# Interface mutations in an antibody Fv against a DUF2853 family protein

The target is a DUF2853 family protein.

Target sequence: MGKRDDLIAHYAEDLRNKCGIEPDMDLLTKVTIGCGPAIYDADASTVAGSQEHELETVKNNFLVKKLGLSDGPELMDAINSVIETYGKSERNKYRAVVYYMLTKHFGKESVYG

Starting Fv, numbered sequentially along the heavy (H:) and light (L:) chains: VH: QVQLQESGPGLVKPSETLSLTCTVSGFSVSRYFNHWVRQAPGKGLEWLGVISIIGITDYNTPFTSRLTISVDTSKNQFSLKLSSVTAADTAVYYCARDRELAIDHWGQGTLVTVSS VL: EIVLTQSPDFQSVTPKEKVTITCRASQSVINDLHWYQQKPDQSPKLLIKHASTLESGIPSRFSGSGSGTDFTLTINSLEAEDAATYYCQQNDDSSDTFGQGTKLEIK

Computed backbone of the complex, before any changes:
């Protein structure tokens, strides 16, 4: 069992138990690989939903740059919806889980092949 | 300032359990992967194992039956127990912090001698 | 199990010269290869992370290159203080290993 596989299992539990989503494990794995080594420490692997600059980073670096979406108000609306689904009080909102939900929301699974 | 400090007995009898504690400061032990690495006198570095940010351990294969790594978040510490030691376990033991797969901070190391 | 083989085991070098140390992995580690310096009676110190990224506070005379299986640490103008043992390390998803070390001495 590898370090990444342990984290992916933990992310799947969050999707099921906190987000009410049965995960597509192939997609979740690809999204997690795409996050790179940042997944291995707590600060880099989580998104602080109360901090606007963190959400702007998700919009610009993930939605626009990685997923190829055009900037517009619907991007922040989706990010805020994902944060609310995870739970505003949840202290550990994992980047891979947030990115998974956004990928599904915009139908951009094909970015991961 | 990030610091790690090993503590524990410097002398352990053969067949007994080697027990070490790493006290960390400048970061929370639960927010990074944390490693144990050892170095026998005159030899190279040998990875022993790691404890993850979600509390899961992974051990180097030769040690899987003898090694336990654990964490105490309330004391900001993580620990090593190595059972059934022999003279081959004599080494300097380091605790170390992992940041994004690179070990960016190391303790000073503590020599543990197993007397035959 | 990934084996890291460093070359050379030992090198005696003159200050101001360029020094090259190699590390070969038994299978691809992509760029999860890191370099450490250990001076006598001291703890290791991170020099290069992810094959080529210089750690903060490390002098720019140190550089790393390579990907996959073949990696190089370069010291472009050796200083006397660089006398040490150098280790490569891989830390991939399933394992963690160190090379056997390369000892540099100053003539």
């Amino acid at each position: 069992m590898g370090k990444r596989d342990d984290l992916i299992a933990h992310y799947a539990e969050d999707l099921r138990n906190k987000c009410g989503i049965e995960p597509d494990m192939d997609l979740l794995t690809k999204v997690t690989i795409g996050c790179g080594p940042a997944i291995y420490d707590a600060d880099a692997s989580t998104v602080a939903g109360s901090q606007e600059h963190e959400l702007e980073t998700v919009k610009n670096n993930f939605l626009v740059k990685k997923l190829g979406l055009s900037d517009g108000p619907e991007l922040m609306d989706a990010i805020n919806s994902v944060i609310e689904t995870y739970g505003k009080s949840e202290r550990n909102k994992y980047r891979a889980v947030v990115y998974y939900m956004l990928t599904k929301h915009f139908g951009k699974e094909s970015v991961y092949g | 300032q990030v610091q790690l400090q090993e503590s524990g007995p410097g002398l352990v009898k053969p067949s007994e359990t080697l027990s070490l504690t790493c006290t960390v400061s400048g970061f929370s032990v639960s927010r990074y992967f944390n490693h144990w690495v050892r170095q026998a006198p005159g030899k190279g570095l040998e990875w022993l194992g790691v404890i993850s940010i979600i509390g899961i351990t992974d051990y180097n294969t030769p040690f899987t039956s003898r090694l336990t790594i654990s964490v105490d978040t309330s004391k900001n510490q993580f620990s090593l127990k190595l059972s059934s030691v022999t003279a081959a376990d004599t080494a300097v033991y380091y605790c170390a912090r992992d940041r994004e797969l690179a070990i960016d901070h190391w303790g000073q190391g503590t020599l543990v001698t197993v007397s035959s | 199990e990934i084996v890291l083989t460093q070359s050379p085991d030992f090198q005696s070098v003159t200050p101001k010269e360029k020094v090259t140390i190699t590390c070969r992995a038994s299978q691809s580690v992509i760029n999860d290869l890191h370099w450490y310096q250990q001076k006598p009676d001291q703890s290791p110190k991170l020099l290069i992370k992810h094959a080529s990224t210089l750690e903060s506070g490390i002098p720019s005379r140190f550089s790393g290159s390579g990907s996959g299986t073949d990696f190089t640490l370069t010291i472009n103008s050796l200083e006397a203080e660089d006398a040490a043992t150098y280790y490569c390390q891989q830390n991939d998803d399933s394992s963690d290993t160190f090379g056997q070390g390369t000892k540099l001495e100053i003539k």

All structures and binding changes described here are computational predictions, not measurements.

## CDR-H1, CDR-H2 and CDR-L3

With the starting Fv as the reference, interaction with the target is predicted to be disfavoured under H:p.Ile56Asn/L:p.Asp93Leu. In the reference, H:Ile56 of CDR-H2 rests against target Asp6 (target residues carry no prefix). L:Asp93 of CDR-L3 lies against Gly2 and Arg4 and hydrogen-bonds to the backbone of Lys3 and Arg4. The variant cannot be placed reliably on the target, so its contacts are unknown. Leucine cannot form side-chain hydrogen bonds and asparagine offers less nonpolar surface than isoleucine, so either mutation could be responsible.

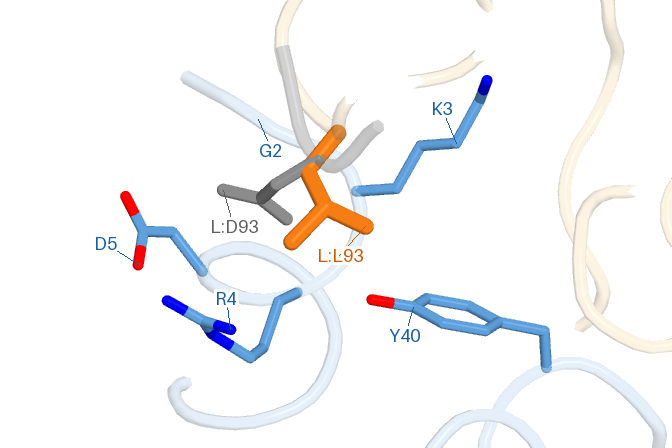
L:p.Asp93Leu is shown near Gly2, Lys3, Arg4 and Asp5, with the old side chain in gray, the new one in orange and target residues in blue. Throughout, dashed lines are the polar contacts of just the one model drawn; the text follows the consensus of the predictions, so the two can differ.

H:p.Tyr32Arg/H:p.Ile53Arg is likely, relative to the reference, to be detrimental to binding. H:Tyr32 of CDR-H1 originally contacts Asp41, and H:Ile53 of CDR-H2 contacts Leu7. Arginine might seem a good partner for the acidic Asp41 and Asp43, but no dependable bound structure emerges, and this design alone cannot separate the two mutations.

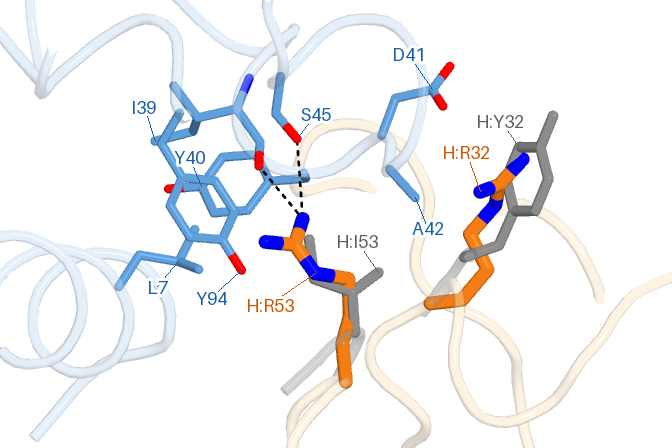
H:p.Tyr32Arg/H:p.Ile53Arg is shown with target Leu7, Ile39, Tyr40, Asp41 and Ala42.

With H:p.Ile53Arg alone, the predicted hold of the binder on the target loosens. The bound arrangement is again uncertain, but this mutation is enough to cause a loss with H:Tyr32 intact. One plausible reason is that a long, charged side chain is costly to bury beside the nonpolar Leu7.

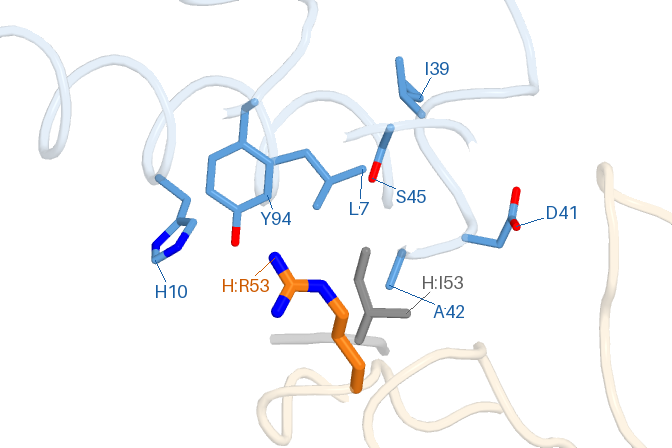
H:p.Ile53Arg is overlaid on the reference pose, near target Leu7, His10, Ile39 and Asp41.

The computed outcome of H:p.Ile54Asp/L:p.Asp93Gln is a loss of binding. H:Ile54 in CDR-H2 normally lies across Asp6, Leu7 and His10, on one face of a target helix. An aspartate there would remove hydrophobic contact and bring a negative charge toward Asp6, while the longer L:Gln93 might fit the target backbone less well. Both explanations are tentative, because the variant has no trustworthy docked geometry.

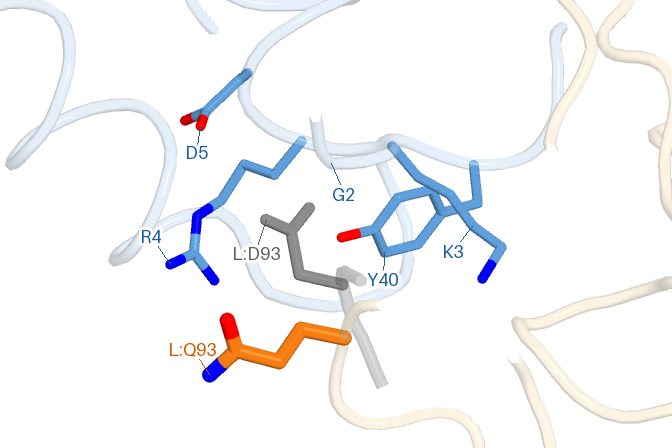
L:p.Asp93Gln is overlaid on the reference pose, near target Gly2, Lys3, Arg4 and Asp5.

When it comes to H:p.Phe33His/L:p.Asp93Tyr, modelled binding gets worse. H:Phe33 of CDR-H1 sits against Lys3 and Tyr40 in the reference, whereas the variant's contacts cannot be assigned. Histidine is a smaller, more polar ring, and tyrosine may be too bulky to stand in for L:Asp93. Leucine, glutamine and tyrosine at L:93 each remove a like charge near Asp5, but each comes with a second mutation, so the value of that relief is unknown. The starting Fv remains the reference.

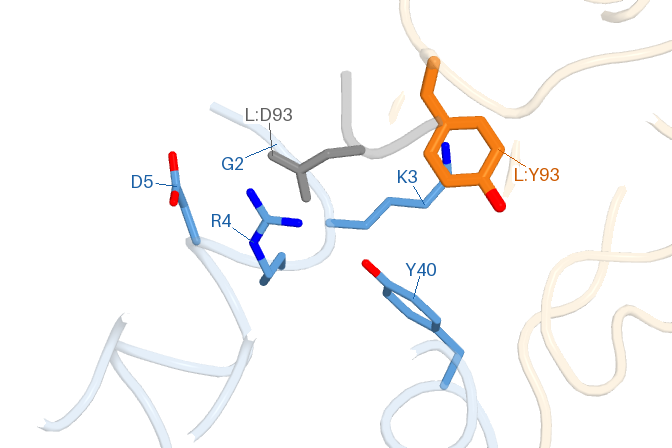
L:p.Asp93Tyr is overlaid on the reference pose, near target Lys3, Arg4, Asp5 and Tyr40.

## CDR-H2 and the target's N-terminal region

The H:p.Asp58Tyr variant shows far better predicted binding and becomes the reference. H:Asp58, in CDR-H2, only grazes Met1. The tyrosine lies against Lys3 and forms a hydrogen bond with Asp6, and elsewhere H:Tyr32 gains a hydrogen bond to Asp43. Tyrosine appears well matched to this end of the helix, since its ring can cover the aliphatic part of a lysine while its hydroxyl donates to a carboxylate. Removing a negative charge from the vicinity of Asp6 may also help.

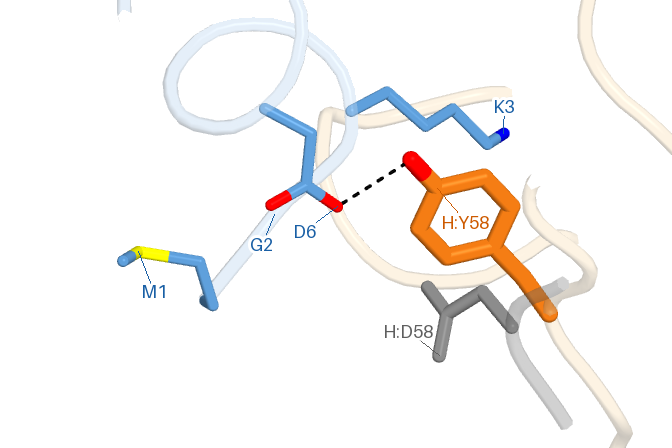
H:p.Asp58Tyr is shown with target Met1, Gly2, Lys3 and Asp6.

Under H:p.Ile54Leu/H:p.Ile56Phe, interaction with the target is expected to be essentially unaffected, and the reference is kept. H:Leu54 meets Leu7 and His10 as the isoleucine does, and H:Phe56 preserves the contact with Asp6. The bond from H:Tyr32 to Asp43 and a contact between H:Ile53 and Asp41 disappear without evident net cost. Positions H:54 and H:56 seem to accept other hydrophobic shapes, at least in this combination.

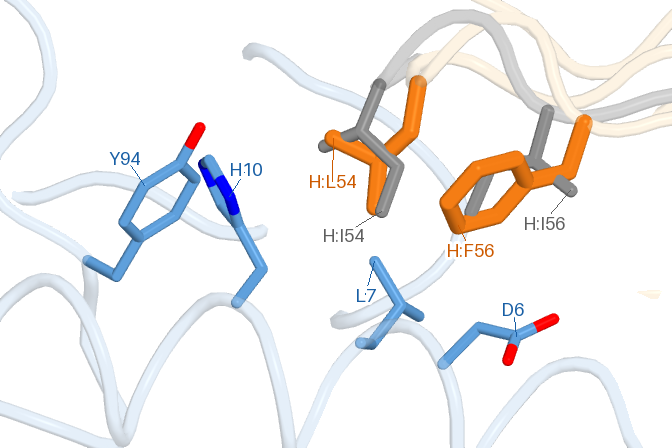
H:p.Ile54Leu/H:p.Ile56Phe is shown with target Asp6, Leu7, His10 and Tyr94.

H:p.Ile53Pro/L:p.Asp93Gly is likely to be highly detrimental to binding and is not retained. H:Ile53 touches Leu7 and Asp41, whereas proline makes no stable contact, and the neighbouring H:Ile54 loses Leu7 as well. L:Gly93 keeps the main-chain hydrogen bond with Lys3 but gives up the aspartate's other bonds and its packing against Gly2, Lys3 and Arg4. Proline may distort CDR-H2 and glycine may make CDR-L3 more mobile, though their shares of the loss cannot be separated.

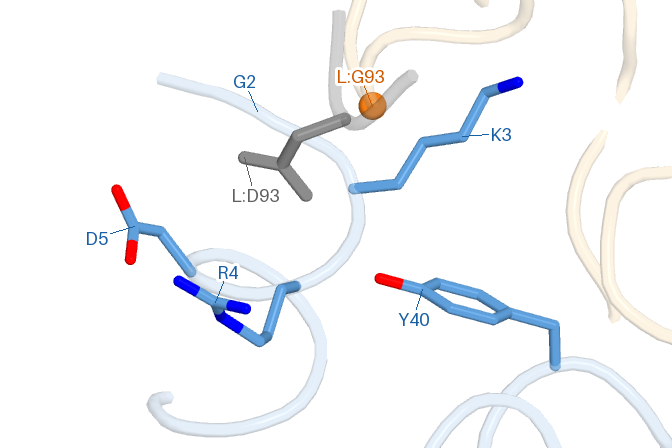
L:p.Asp93Gly is shown with target Gly2, Lys3, Arg4 and Asp5.

## CDR-H2 and the surface around Asp6, Leu7 and Ile39

With H:p.Ile53Tyr, the modelled hold on the target tightens, and this design becomes the reference. Tyrosine retains the contacts with Leu7 and Asp41 and extends to Ile39, Tyr40 and Ala42. It also hydrogen-bonds to the Ile39 backbone and to Ser45. Elsewhere, H:Arg31 gains a hydrogen bond to Asn92 and H:Tyr58 settles against Asp6. The site seems to be a recess with nonpolar walls and polar anchor points, which a neutral, hydroxyl-tipped ring would suit better than a shorter isoleucine or a charged arginine.

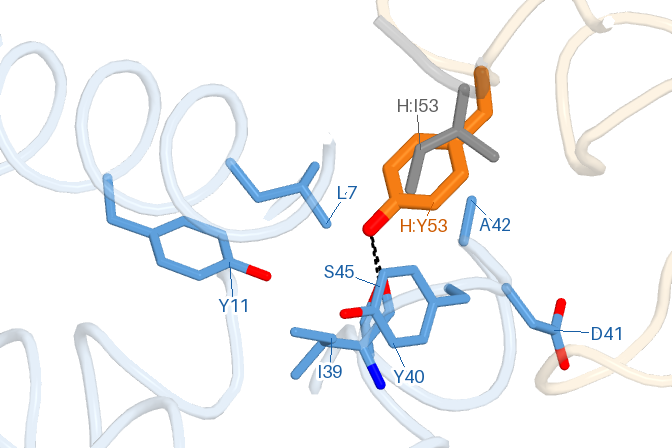
H:p.Ile53Tyr is shown with target Leu7, Ile39, Tyr40, Asp41, Ala42 and Ser45.

The predicted outcome of H:p.Ile56Lys is no real change in binding, so isoleucine stays. Lysine leans on Asp6 just as isoleucine does, and no salt bridge appears despite the opposite charges. H:Ile54 also picks up a contact with Asp6. Position H:56 may be exposed enough for water to compete with a charge pair, which would also fit its apparent tolerance of phenylalanine.

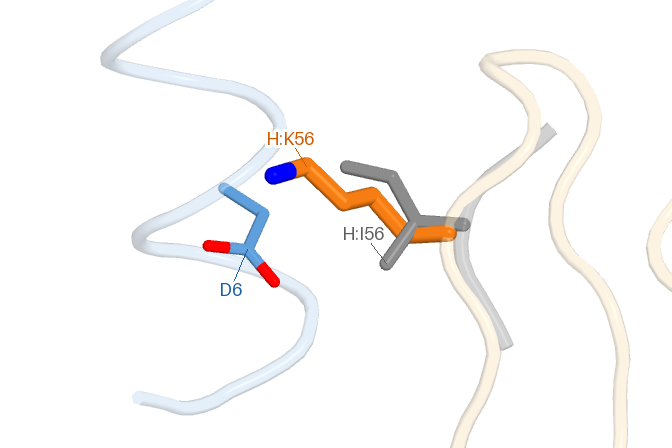
H:p.Ile56Lys is shown with target Asp6.

When it comes to H:p.Tyr53Asn, computed binding gets much worse, and the tyrosine is kept. Asparagine only skims Leu7 and the stretch from Ile39 to Ala42, and the hydrogen bonds to Ile39 and Ser45 are gone. Hydrogen-bonding capacity alone is apparently insufficient: the ring probably both fills the space and carries the polar group far enough to meet its partners.

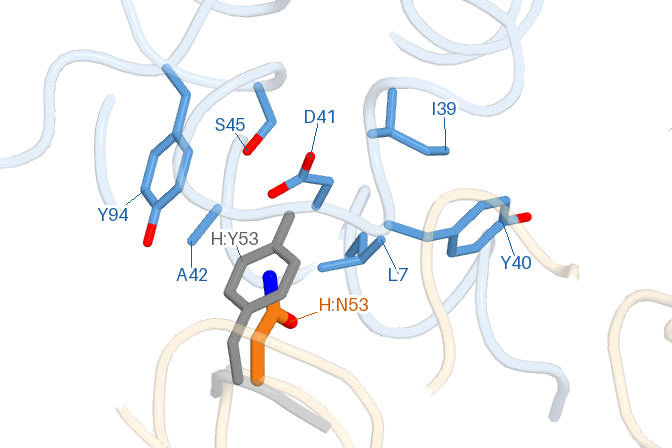
H:p.Tyr53Asn is shown with target Leu7, Ile39, Tyr40, Asp41, Ala42 and Ser45.

## The light chain and CDR-H3 near Lys3, Pro37 and Tyr40

The L:p.Asp32Tyr/L:p.Asn91Ser variant shows better predicted binding, and both mutations pass into the reference. In CDR-L1, L:Asp32 has no persistent target contact, while the tyrosine brushes Pro37 and Tyr40. In CDR-L3, the hydrogen bond from L:Asn91 to Lys3 gives way to a marginal contact by serine. A backbone hydrogen bond to Lys3 is lost at L:Asp92 and gained at L:Asp93, and packing lapses between L:Asp93 and Gly2 and between H:Tyr58 and Asp6. These contacts do not readily explain the gain, and neither mutation can be credited alone.

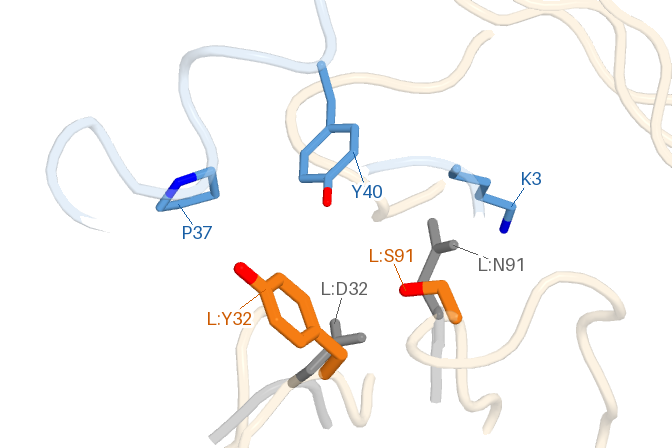
L:p.Asp32Tyr/L:p.Asn91Ser is shown with target Lys3, Pro37 and Tyr40.

Under L:p.Tyr32Phe, interaction with the target is predicted to be about the same, and the reference stands. Phenylalanine remains in light contact with Pro37 and no longer reaches Tyr40. The hydroxyl at L:32 therefore seems dispensable, although this comparison does not show whether the ring itself matters.

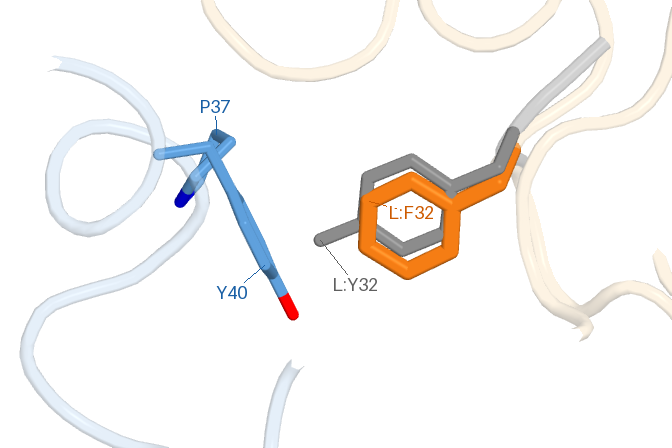
L:p.Tyr32Phe is shown with target Pro37 and Tyr40.

Relative to the reference, H:p.Leu101Gly is likely to be detrimental to binding and is set aside. H:Leu101 of CDR-H3 presses against Tyr40, which glycine hardly reaches. L:Tyr32 now packs against Tyr40 and L:Asp92 forms a salt bridge with Arg4, but these additions do not make up the difference. The loss probably reflects poorer hydrophobic cover of Tyr40, perhaps together with a more flexible loop.

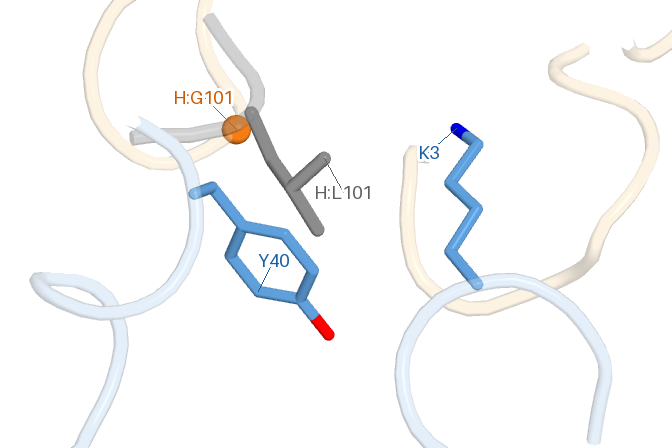
H:p.Leu101Gly is shown with target Lys3 and Tyr40.

## Heavy-chain aromatics near Lys3 and Asp41

With H:p.Tyr32His/H:p.Phe33Ile, the binder's hold is expected to loosen, and the pair is not carried forward. Histidine retains only a trace of the contact that H:Tyr32 makes with Asp41, while H:Ile33 still meets Lys3 and Tyr40. In CDR-H3, H:Glu100 gains a backbone hydrogen bond to Asp41, but the negative charge of H:Asp98 now lies close to the same residue. Reduced packing and charge repulsion could both contribute, and neither mutation is tested separately.

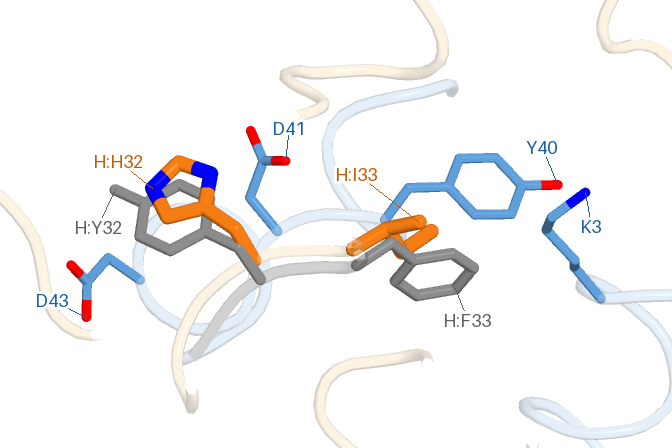
H:p.Tyr32His/H:p.Phe33Ile is shown with target Lys3, Tyr40, Asp41 and Asp43.

The modelled outcome of H:p.Tyr58Phe is a loss of binding, so the reference is unchanged. Phenylalanine lies against Gly2, Lys3 and Asp6 but cannot form the tyrosine's hydrogen bond to Asp6. H:Ile56 also loses its contact with Asp6, and a new salt bridge between H:Arg99 and Asp41 does not compensate. Because only a hydroxyl is removed, its bond to Asp6 probably accounts for part of tyrosine's advantage here. The same substitution is neutral at L:32, where the hydroxyl has no bonding partner on the target.

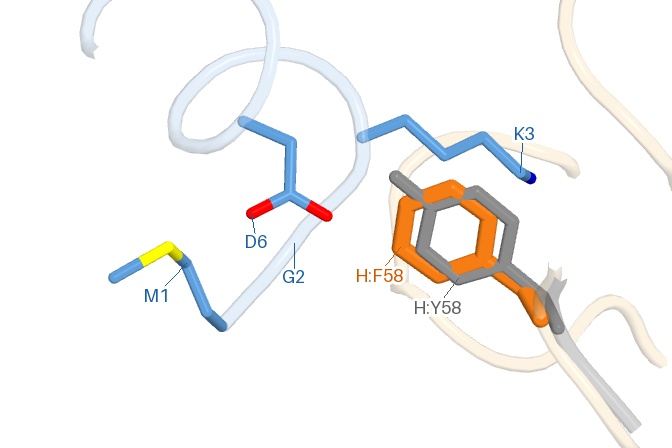
H:p.Tyr58Phe is shown with target Met1, Gly2, Lys3 and Asp6.

## The interface as a whole

The best design overall is H:p.Ile53Tyr/H:p.Asp58Tyr/L:p.Asp32Tyr/L:p.Asn91Ser. It is predicted to bind far better than the starting Fv, and its interface is modelled with confidence.

Its sequence is: VH: QVQLQESGPGLVKPSETLSLTCTVSGFSVSRYFNHWVRQAPGKGLEWLGVISYIGITYYNTPFTSRLTISVDTSKNQFSLKLSSVTAADTAVYYCARDRELAIDHWGQGTLVTVSS VL: EIVLTQSPDFQSVTPKEKVTITCRASQSVINYLHWYQQKPDQSPKLLIKHASTLESGIPSRFSGSGSGTDFTLTINSLEAEDAATYYCQQSDDSSDTFGQGTKLEIK

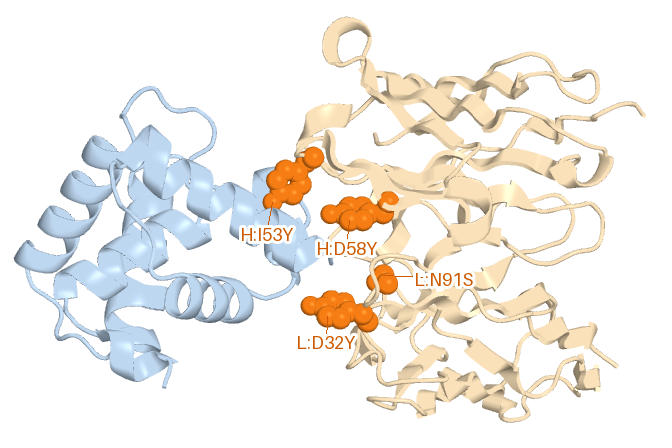
The whole final complex is shown with the target in pale blue, the binder in pale orange and the side chains that differ from the start as orange spheres.

The predictions favour a binder that spans the target's N-terminal helix and the segment from Pro37 to Ser45, with CDR-H2 tyrosines as the best-supported anchors. H:53 calls for a large, neutral ring that packs between Leu7 and residues 39 to 42 and bonds to the Ile39 backbone and Ser45. H:58 calls for a ring against Lys3 with a hydroxyl for Asp6.

Around these, the predictions favour a hydrophobic side chain at H:101 against Tyr40. On the weaker evidence of paired mutations, they also favour aromatics at H:32 and H:33, a nonpolar residue at H:54, aspartate at L:93, and tyrosine or phenylalanine at L:32 together with serine at L:91. H:56 is comparatively permissive. Salt bridges from H:Arg31 to Asp43 and from L:Asp96 to Lys3 are present in the final model but are not probed by mutation.

The changes predicted to be worth avoiding are arginine or asparagine at H:53, removal of the H:58 hydroxyl, and glycine at H:101. Proline at H:53 and aspartate at H:54 are also suspect, although each appears only alongside another mutation.